Side-chain replacements in a minibinder against 6-methylsalicylate decarboxylase

The binder covered a patch of bacterial 6-methylsalicylate decarboxylase formed mainly by an alanine-rich helix and the proline-rich loops beside it. The binder itself had 91 residues and met this surface with its first and third helices. All structures and outcomes here were computed rather than measured, so every statement about binding is a prediction from a modeled interface.

Target sequence: MQMTRRTMLGASSAALLASKTSEAQTGVTPGRSATIDVHAHFLPEIYSDALASAGLKLLDGGMPVPKWSEDLALATMDQVGISGALLSVSSPFLSFLNSEDEARRSRAINIEASKIRDRHPNRFGGLAILPLSDLTAAMEELKFALDTLELDGVAIPTNIGGEYLGHERFRPLLAELNARRVTTFVHPTSPCCFEAFNLGLPAPMLEFPFETTRAVTDLVLSGRIAEFSDIEFILPHAGGTLPYLAQRIAAIGQLPVVGPKQLAAPETLKALASMNYDLALSATPAQYGALRQLVPVTNILYGSDFPFTPAPAVAAADMAIDQLGLNDEEARQIRSGNASRLFPGFAGRCCGAHAH

Starting binder sequence: MKYKSPSELLSHLAQIFAFIFQFDGADAGLKKLKEIAEYVADDDDDDDEENKELKKQVAKIFKIYLDYIKEHGIYPKNIKSVEEYIKMLES

Predicted starting complex, target first:
């Protein structure tokens, strides 16, 4: 259009064709879909400096601090075939700071996420970090991140100082996320006192999947998912053990012994089925099969867990998804279609016409 | 093959790369990769088209691993064994 538009500027019909040259008519070519990674982490210098200033040598669960840069992320994405990634800070978030420093660093990190997006708008979006130790600061940051920076959603830990998102103090936050229909990524962080029962095992093995299970069970049985049904939740690692435990949670959760968190079994199962689940490090046939008993394929998402999964791990996990026996539509939905529903602005930037 | 499916093996391999190198170091990781390569390369399963595709996938993952360690300045002692298993898996 632009080349031919110059020759056509003398003709009154030039505007007719210009509006239809868009590659946005992308549904014309079937084939392997774009891949949108909803579970990609970043470690900007602002975050790494906060760890160092706090004297922390390791991340949550004893995890070494991995290398991260835009260039390393892009190289891995290109090598694996990931079209776009939503960036978020991982555990332990900023839980090691006092409230004032947490708020200040949250703002700076969210600004850096927006700058990374602006440098690579077709490859990166961002999930805001919130200074959740101070709810007033968190609400202010939410408005800034979404209204001023135009980030794509939020990433929230399963607990904040041992308090879970179903706690009454977080209702104003959940109400605001609901009113805005925010896509909300919930990432596990070590429960308090886990060293007393971790049996010397690394936290990512059991404690993180169990923590997602615990936190979501609390949200569901507290009635928060049903009350705030316009929030689009994303749960990592196939929901931890939620697909396996869903029937037990529902059966016991309806009993009076549960007290104020008593909830009818159909309501529990409906709430669990309403959320979205990524497949980061969780794409075995057994895990996928259990997840499909809980949710339709339209609620299942691609996730890498990069850079905690280095490039060869991302590649292996990507190929494992291809080996699940998915038909072409299921693969399209998991790799990009479902994420495009949750992040339509980002999907439009990253994942235009794709000819195979 | 002892795994129930290629996706089980590939998911196991993803966990190996995600964790063993972080907690146990490059030499322990290479030892485990060698064990996986030998398992996948076993001729007893060579007639299965699914197993032939798995061999190609594992070889590709190992090539990505070799690129990764070069990019990060990691030089494990027995890296040539990985190249040999790539060659075997692609035969």
């Amino acid at each position: 259009m632009q080349m031919t538009r110059r020759t056509m500027l003398g003709a009154s019909s030039a505007a007719l064709l210009a509006s239809k040259t868009s590659e946005a008519q992308t549904g014309v070519t079937p084939g392997r879909s774009a891949t949108i990674d909803v579970h990609a982490h970043f470690l900007p210098e602002i975050y790494s400096d906060a760890l160092a200033s706090a004297g922390l040598k390791l991340l949550d669960g004893g995890m070494p601090v991995p290398k991260w840069s835009e260039d390393l992320a892009l190289a891995t994405m290109d090598q694996v075939g990931i079209s776009g990634a939503l960036l978020s800070v991982s555990s332990p978030f900023l839980s090691f700071l006092n409230s004032e420093d947490e708020a200040r660093r949250s703002r700076a990190i969210n600004i850096e996420a927006s700058k990374i997006r602006d440098r690579h708008p077709n490859r990166f979006g961002g999930l805001a970090i919130l200074p959740l130790s101070d709810l007033t600061a968190a609400m202010e940051e939410l408005k800034f991140a979404l209204d001023t920076l135009e980030l794509d959603g939020v990433a929230i830990p399963t607990n904040i100082g041992g308090e879970y998102l179903g706690h009454e103090r977080f209702r104003p936050l959940l109400a605001e996320l609901n009113a805005r229909r925010v896509t909300t990524f919930v990432h596990p962080t070590s429960p308090c006192c886990f060293e007393a029962f971790n049996l010397g095992l690394p936290a990512p093995m059991l404690e993180f999947p169990f923590e997602t299970t615990r936190a979501v069970t609390d949200l569901v049985l507290s009635g928060r998912i049903a009350e705030f049904s316009d929030i689009e939740f994303i749960l990592p690692h196939a929901g931890g053990t939620l697909p396996y435990l869903a029937q037990r949670i529902a059966a016991i959760g309806q009993l009076p012994v549960v007290g104020p968190k008593q909830l009818a079994a159909p309501e529990t199962l409906k709430a669990l089925a309403s959320m979205n689940y990524d497949l980061a490090l969780s794409a075995t046939p057994a895990q996928y099969g259990a997840l499909r008993q809980l949710v339709p394929v339209t609620n299942i998402l691609y996730g890498s867990d990069f850079p905690f999964t280095p490039a060869p791990a991302v590649a292996a996990a990507d190929m494992a998804i291809d080996q699940l026996g998915l038909n072409d539509e299921e693969a399209r939905q998991i790799r990009s279609g479902n994420a495009s529903r949750l992040f339509p602005g980002f999907a439009g930037r990253c994942c235009g016409a794709h000819a195979h | 093959m002892k795994y129930k499916s290629p996706s089980e093996l590939l998911s196991h391999l993803a966990q190996i790369f995600a964790f063993i190198f972080q907690f146990d170091g490059a030499d322990a990781g290479l030892k485990k990769l060698k064990e996986i390569a030998e398992y996948v390369a076993d001729d007893d399963d060579d007639d299965d088209e699914e197993n032939k595709e798995l061999k190609k996938q594992v070889a590709k993952i190992f090539k990505i691993y070799l690129d990764y360690i070069k990019e990060h300045g990691i030089y494990p002692k027995n890296i040539k064994s990985v190249e040999e298993y790539i060659k075997m898996l692609e035969s």

Each trial made one or more replacements in the reference, meaning the best binder up to that point.

Trial 1 changed A to D at position 14, and predicted binding fell steeply. In helix 1, the binder's A14 had rested against target A313, A316 and A317. The aspartate lost A313, and binder Q57 lost its hydrogen bond to target Q323. The likely cost was burying a negative charge among methyl groups, which cannot replace the water it gives up. The starting design remained the reference.

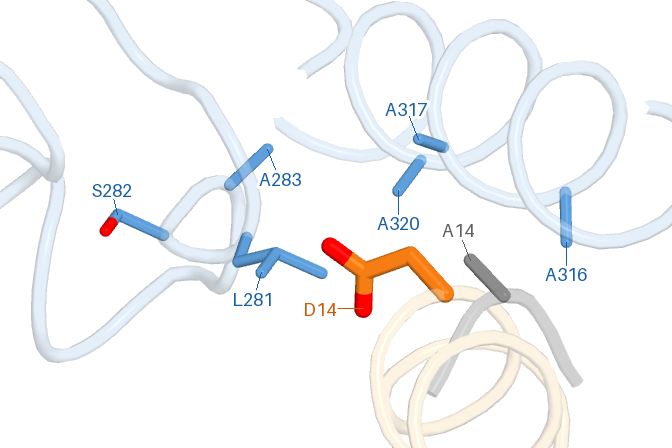
A to D at position 14 near target A316, A317 and A320, with the old binder laid onto the new pose, the old side chain gray, the new one orange and target residues blue. Only one of the repeated predictions is pictured each time, with dashes for its possible hydrogen bonds; the discussion ignores those that don't recur across predictions.

Trial 2 combined Q to N at position 22, K to E at position 60, I to M at position 61 and Y to H at position 68, leaving a binder expected to hold the target far less tightly. Binder I61 had touched target P312, A316 and M319, whereas methionine kept only A316. The other replaced positions retained their partners. A poorer fit at position 61 may have mattered, but its effect could not be separated from the rest, and the set was dropped.

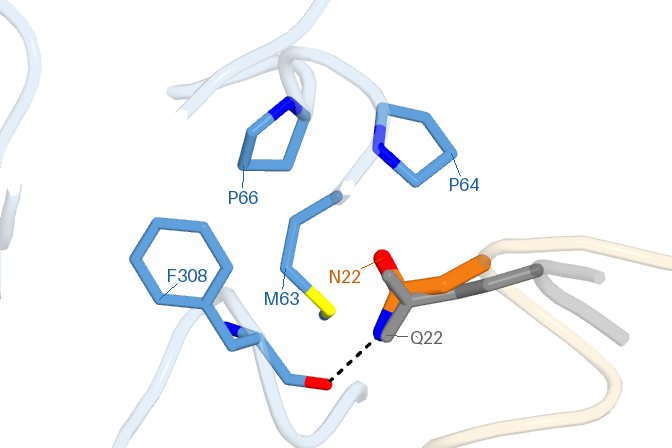
Q to N at position 22, with target M63, P64, P66 and F308.

Trial 3 placed L to R at position 10, S to T at position 11, A to Y at position 18 and I to L at position 64 in the reference, shifting predicted binding sharply for the worse. The variant could not be placed reliably on the target, so its contacts were unknown. Previously, binder L10 had lain against target M319 and A320, and binder A18 against target T309. A charge at the first site or a large ring at the second could have disrupted the fit. Nothing was carried forward.

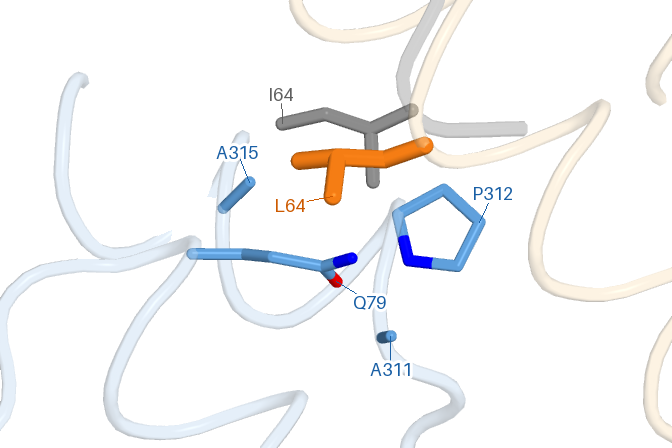
I to L at position 64, with target Q79, A311, P312 and A315.

In trial 4, A to I at position 18 made the modeled interaction stronger than that of the reference. Alanine had reached only target T309, while isoleucine also reached L281 and A313. The branched hydrocarbon probably filled space between the target's loops and helix, outweighing some packing lost by binder A14 and Q15. This design became the reference.

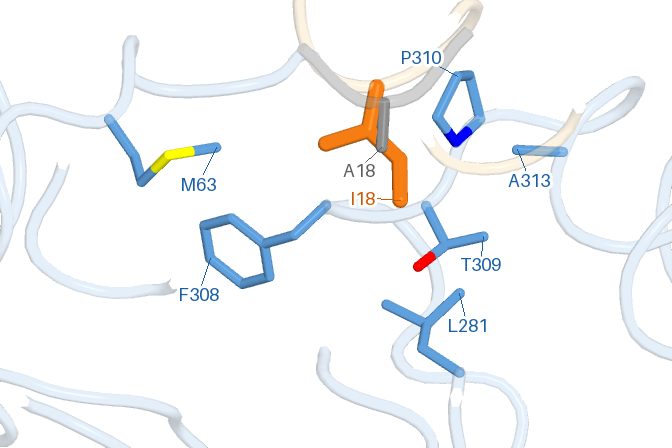
A to I at position 18 near target L281, T309 and A313, with the old binder laid onto the new pose.

When trial 5 applied N to Y at position 51, K to R at position 55, Y to Q at position 68 and S to A at position 91, predicted binding went down. Of these binder residues, only Y68 had been in steady contact, lying against target P310 and P312. Glutamine made no lasting contact, and the binder shifted on the target. Aromatic rings stack well on proline, so losing the ring was a plausible, though not isolated, cause. The reference stood.

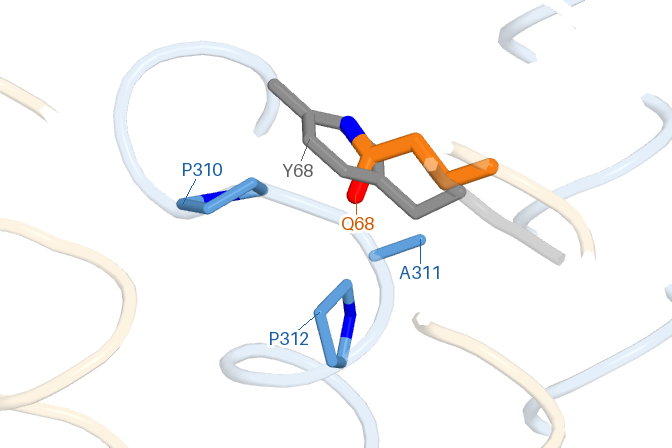
Y to Q at position 68, with target P310, A311 and P312.

Trial 6 brought together F to L at position 17, F to V at position 21, Q to I at position 22 and P to E at position 76, and the binder was predicted to bind more tightly. Binder V21 met target P310, where phenylalanine had made no steady contact. Binder I22 settled against target P64, F308 and P310, which glutamine had only grazed. Position 17 kept its partners, and position 76 had none. Better nonpolar packing on the loops was a reasonable explanation, although no single replacement could be credited. All four joined I18 in the new reference.

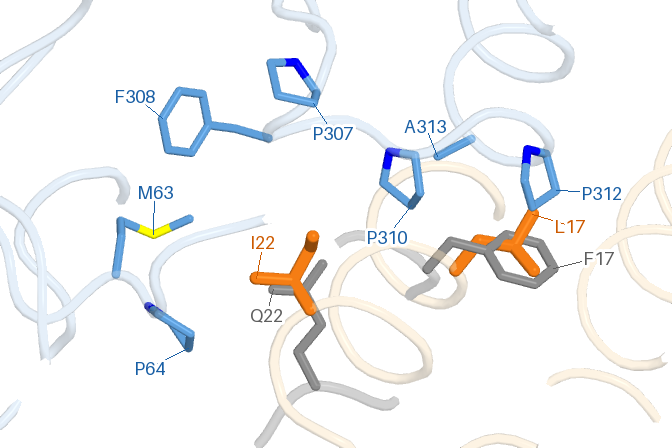
Q to I at position 22 and F to L at position 17, with target P64, F308, P310, P312 and A313.

Trial 7 put S to Q at position 11, I to Y at position 18, I to G at position 61 and Y to N at position 68 into the reference, with a large unfavorable shift in computed binding. No dependable model of the complex emerged. Glycine removed the side chain that had covered target A315, A316 and M319, asparagine removed the ring beside target P312, and tyrosine may have been too bulky at position 18. Any of these could have contributed, and the variant was discarded.

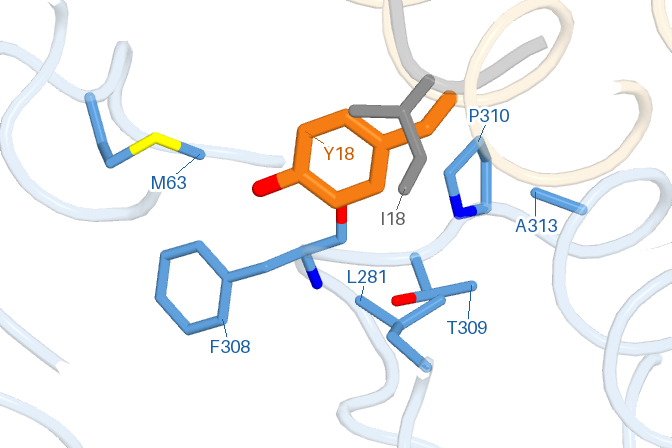
I to Y at position 18 near target L281, T309 and P310, with the variant laid onto the earlier design's pose.

In trial 8, E to K at position 50 made the predicted interaction neither stronger nor weaker. The glutamate had only brushed target Q323, and the lysine found no regular partner. Reversing a charge at this edge of the interface apparently mattered little, and the reference kept E50.

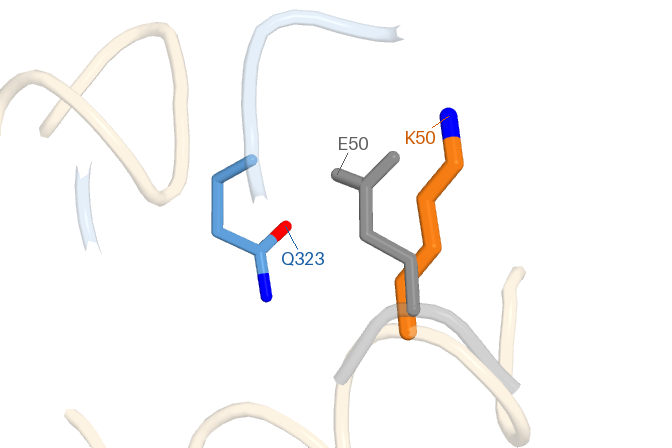
E to K at position 50, with target Q323.

When trial 9 applied L to F at position 13, Q to R at position 15, I to T at position 22 and I to V at position 61, predicted binding stayed about flat. Binder F13 pressed against target A316, and binder R15 formed a hydrogen bond with the backbone of target L281. Threonine at position 22 kept target P64 but lost F308 and P310, while valine at position 61 preserved isoleucine's contacts. Gains and losses may have cancelled, or each may have been small. The reference was unchanged.

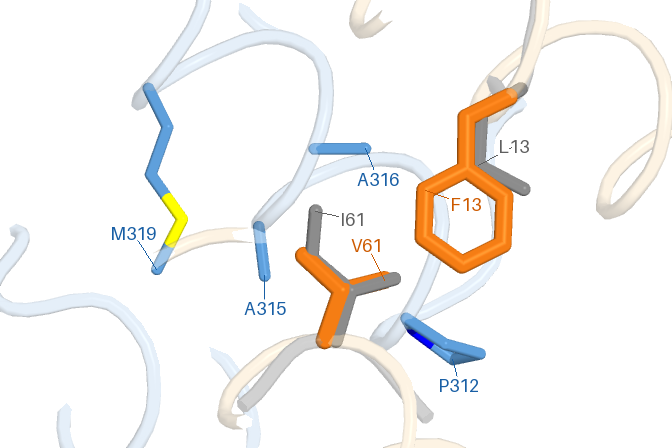
I to V at position 61 and L to F at position 13, with target P312, A315, A316 and M319.

Trial 10, E to L at position 53, left the binder expected to bind about as tightly as before. Both side chains merely skimmed target Q323. Leucine presumably had too little surface within reach to bury, and it was not retained.

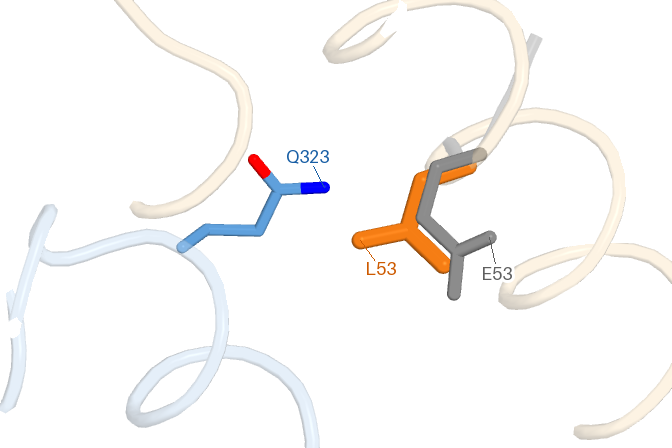
E to L at position 53, with target Q323.

Trial 11 placed L to F at position 17, V to I at position 21, K to R at position 60 and I to M at position 69 in the reference, leaving modeled binding roughly where it was. Binder F17 touched target P312 and A313, as leucine had. Binder I21 added target P312, and binder R60 gained a hydrogen bond to the backbone of target Q79. However, binder I18 lost target P310 and binder Y68 lost target P312, suggesting that packing was redistributed rather than improved. These replacements were not kept.

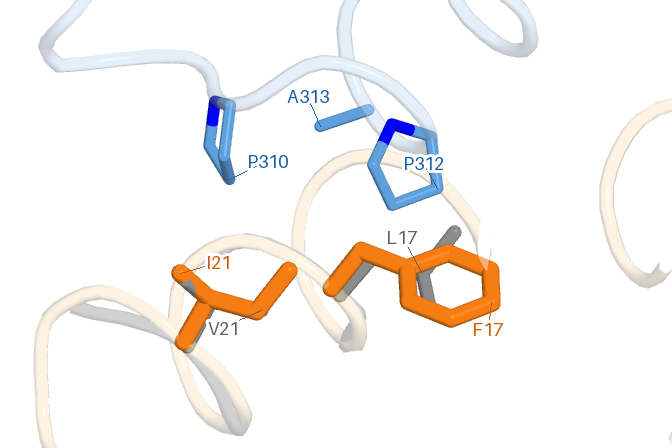
L to F at position 17 and V to I at position 21, with target P310, P312 and A313.

In trial 12, L to F at position 17, I to T at position 22, F to Y at position 23 and Q to M at position 57 gave a predicted interaction about as strong as that of the reference. The binder shifted, and its residue 23 moved from target M63 and P64 to P202. Binder T22 again lacked contact with target F308 and P310. Binder M57 still touched target M319 and Q323 but lost the hydrogen bond, while binder D67 gained one to target Q79, perhaps in compensation. The reference stayed.

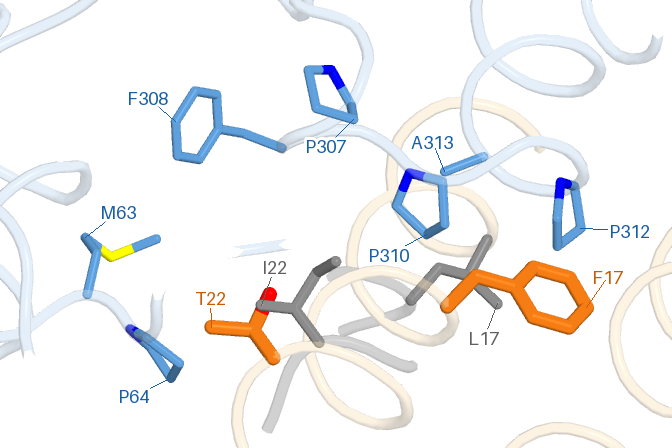
I to T at position 22 and L to F at position 17, with target M63, P64, F308, P310 and P312.

When trial 13 applied E to Q at position 50, E to S at position 53, Q to W at position 57 and I to Y at position 64, predicted binding went down. Positions 50 and 53 lost their faint contact with target Q323, and tryptophan lost glutamine's hydrogen bond to it. Binder Y64 hydrogen-bonded to the backbone of target Q79 and reached target A315, which binder I61 no longer touched. The larger rings may have disturbed the seating of helix 3, though the contacts did not settle this. The set was rejected.

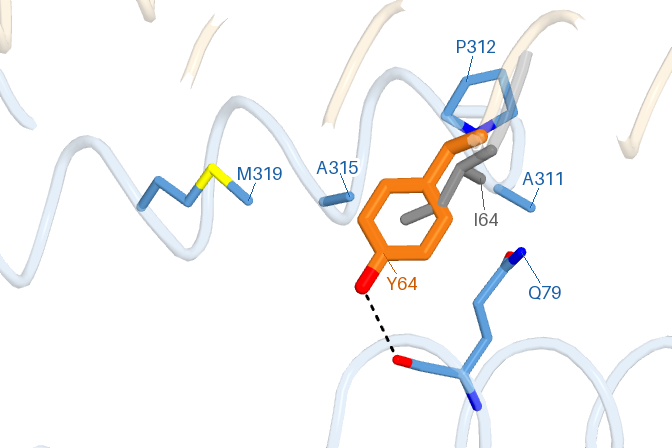
I to Y at position 64, with target Q79, P312, A315 and M319.

The best design overall came from trial 6 and was predicted to bind better than the start, with a confidently modeled interface. It carried F to L at position 17, A to I at position 18, F to V at position 21, Q to I at position 22 and P to E at position 76.

Final binder sequence: MKYKSPSELLSHLAQILIFIVIFDGADAGLKKLKEIAEYVADDDDDDDEENKELKKQVAKIFKIYLDYIKEHGIYEKNIKSVEEYIKMLES

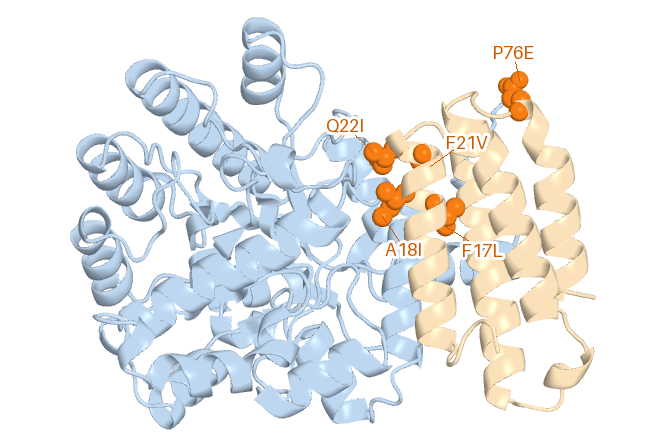
The whole final complex, with the target pale blue, the binder pale orange and the side chains that differ from the start shown as orange spheres.

For this target, the predictions favored closely fitting nonpolar side chains. On binder helix 1, that meant L10 and a small A14 against the target's alanine-rich helix, with branched I18, V21 and I22 against the loops around target P310. Isoleucine at position 18 was the only gain shown in isolation. Within combined replacements, position 17 tolerated leucine or phenylalanine, position 21 isoleucine and position 22 threonine. On helix 3, the favored designs had glutamine or methionine at position 57, isoleucine or valine at position 61 over target A315, A316 and M319, and I64 and Y68 near target P312.

The predictions argued most clearly against aspartate at binder position 14. With less certainty, because these came in groups, they also disfavored arginine at 10, tyrosine at 18, methionine or glycine at 61, large aromatics at 57 and 64, and smaller polar residues at 68. The single replacements at peripheral positions 50 and 53 offered no predicted gain.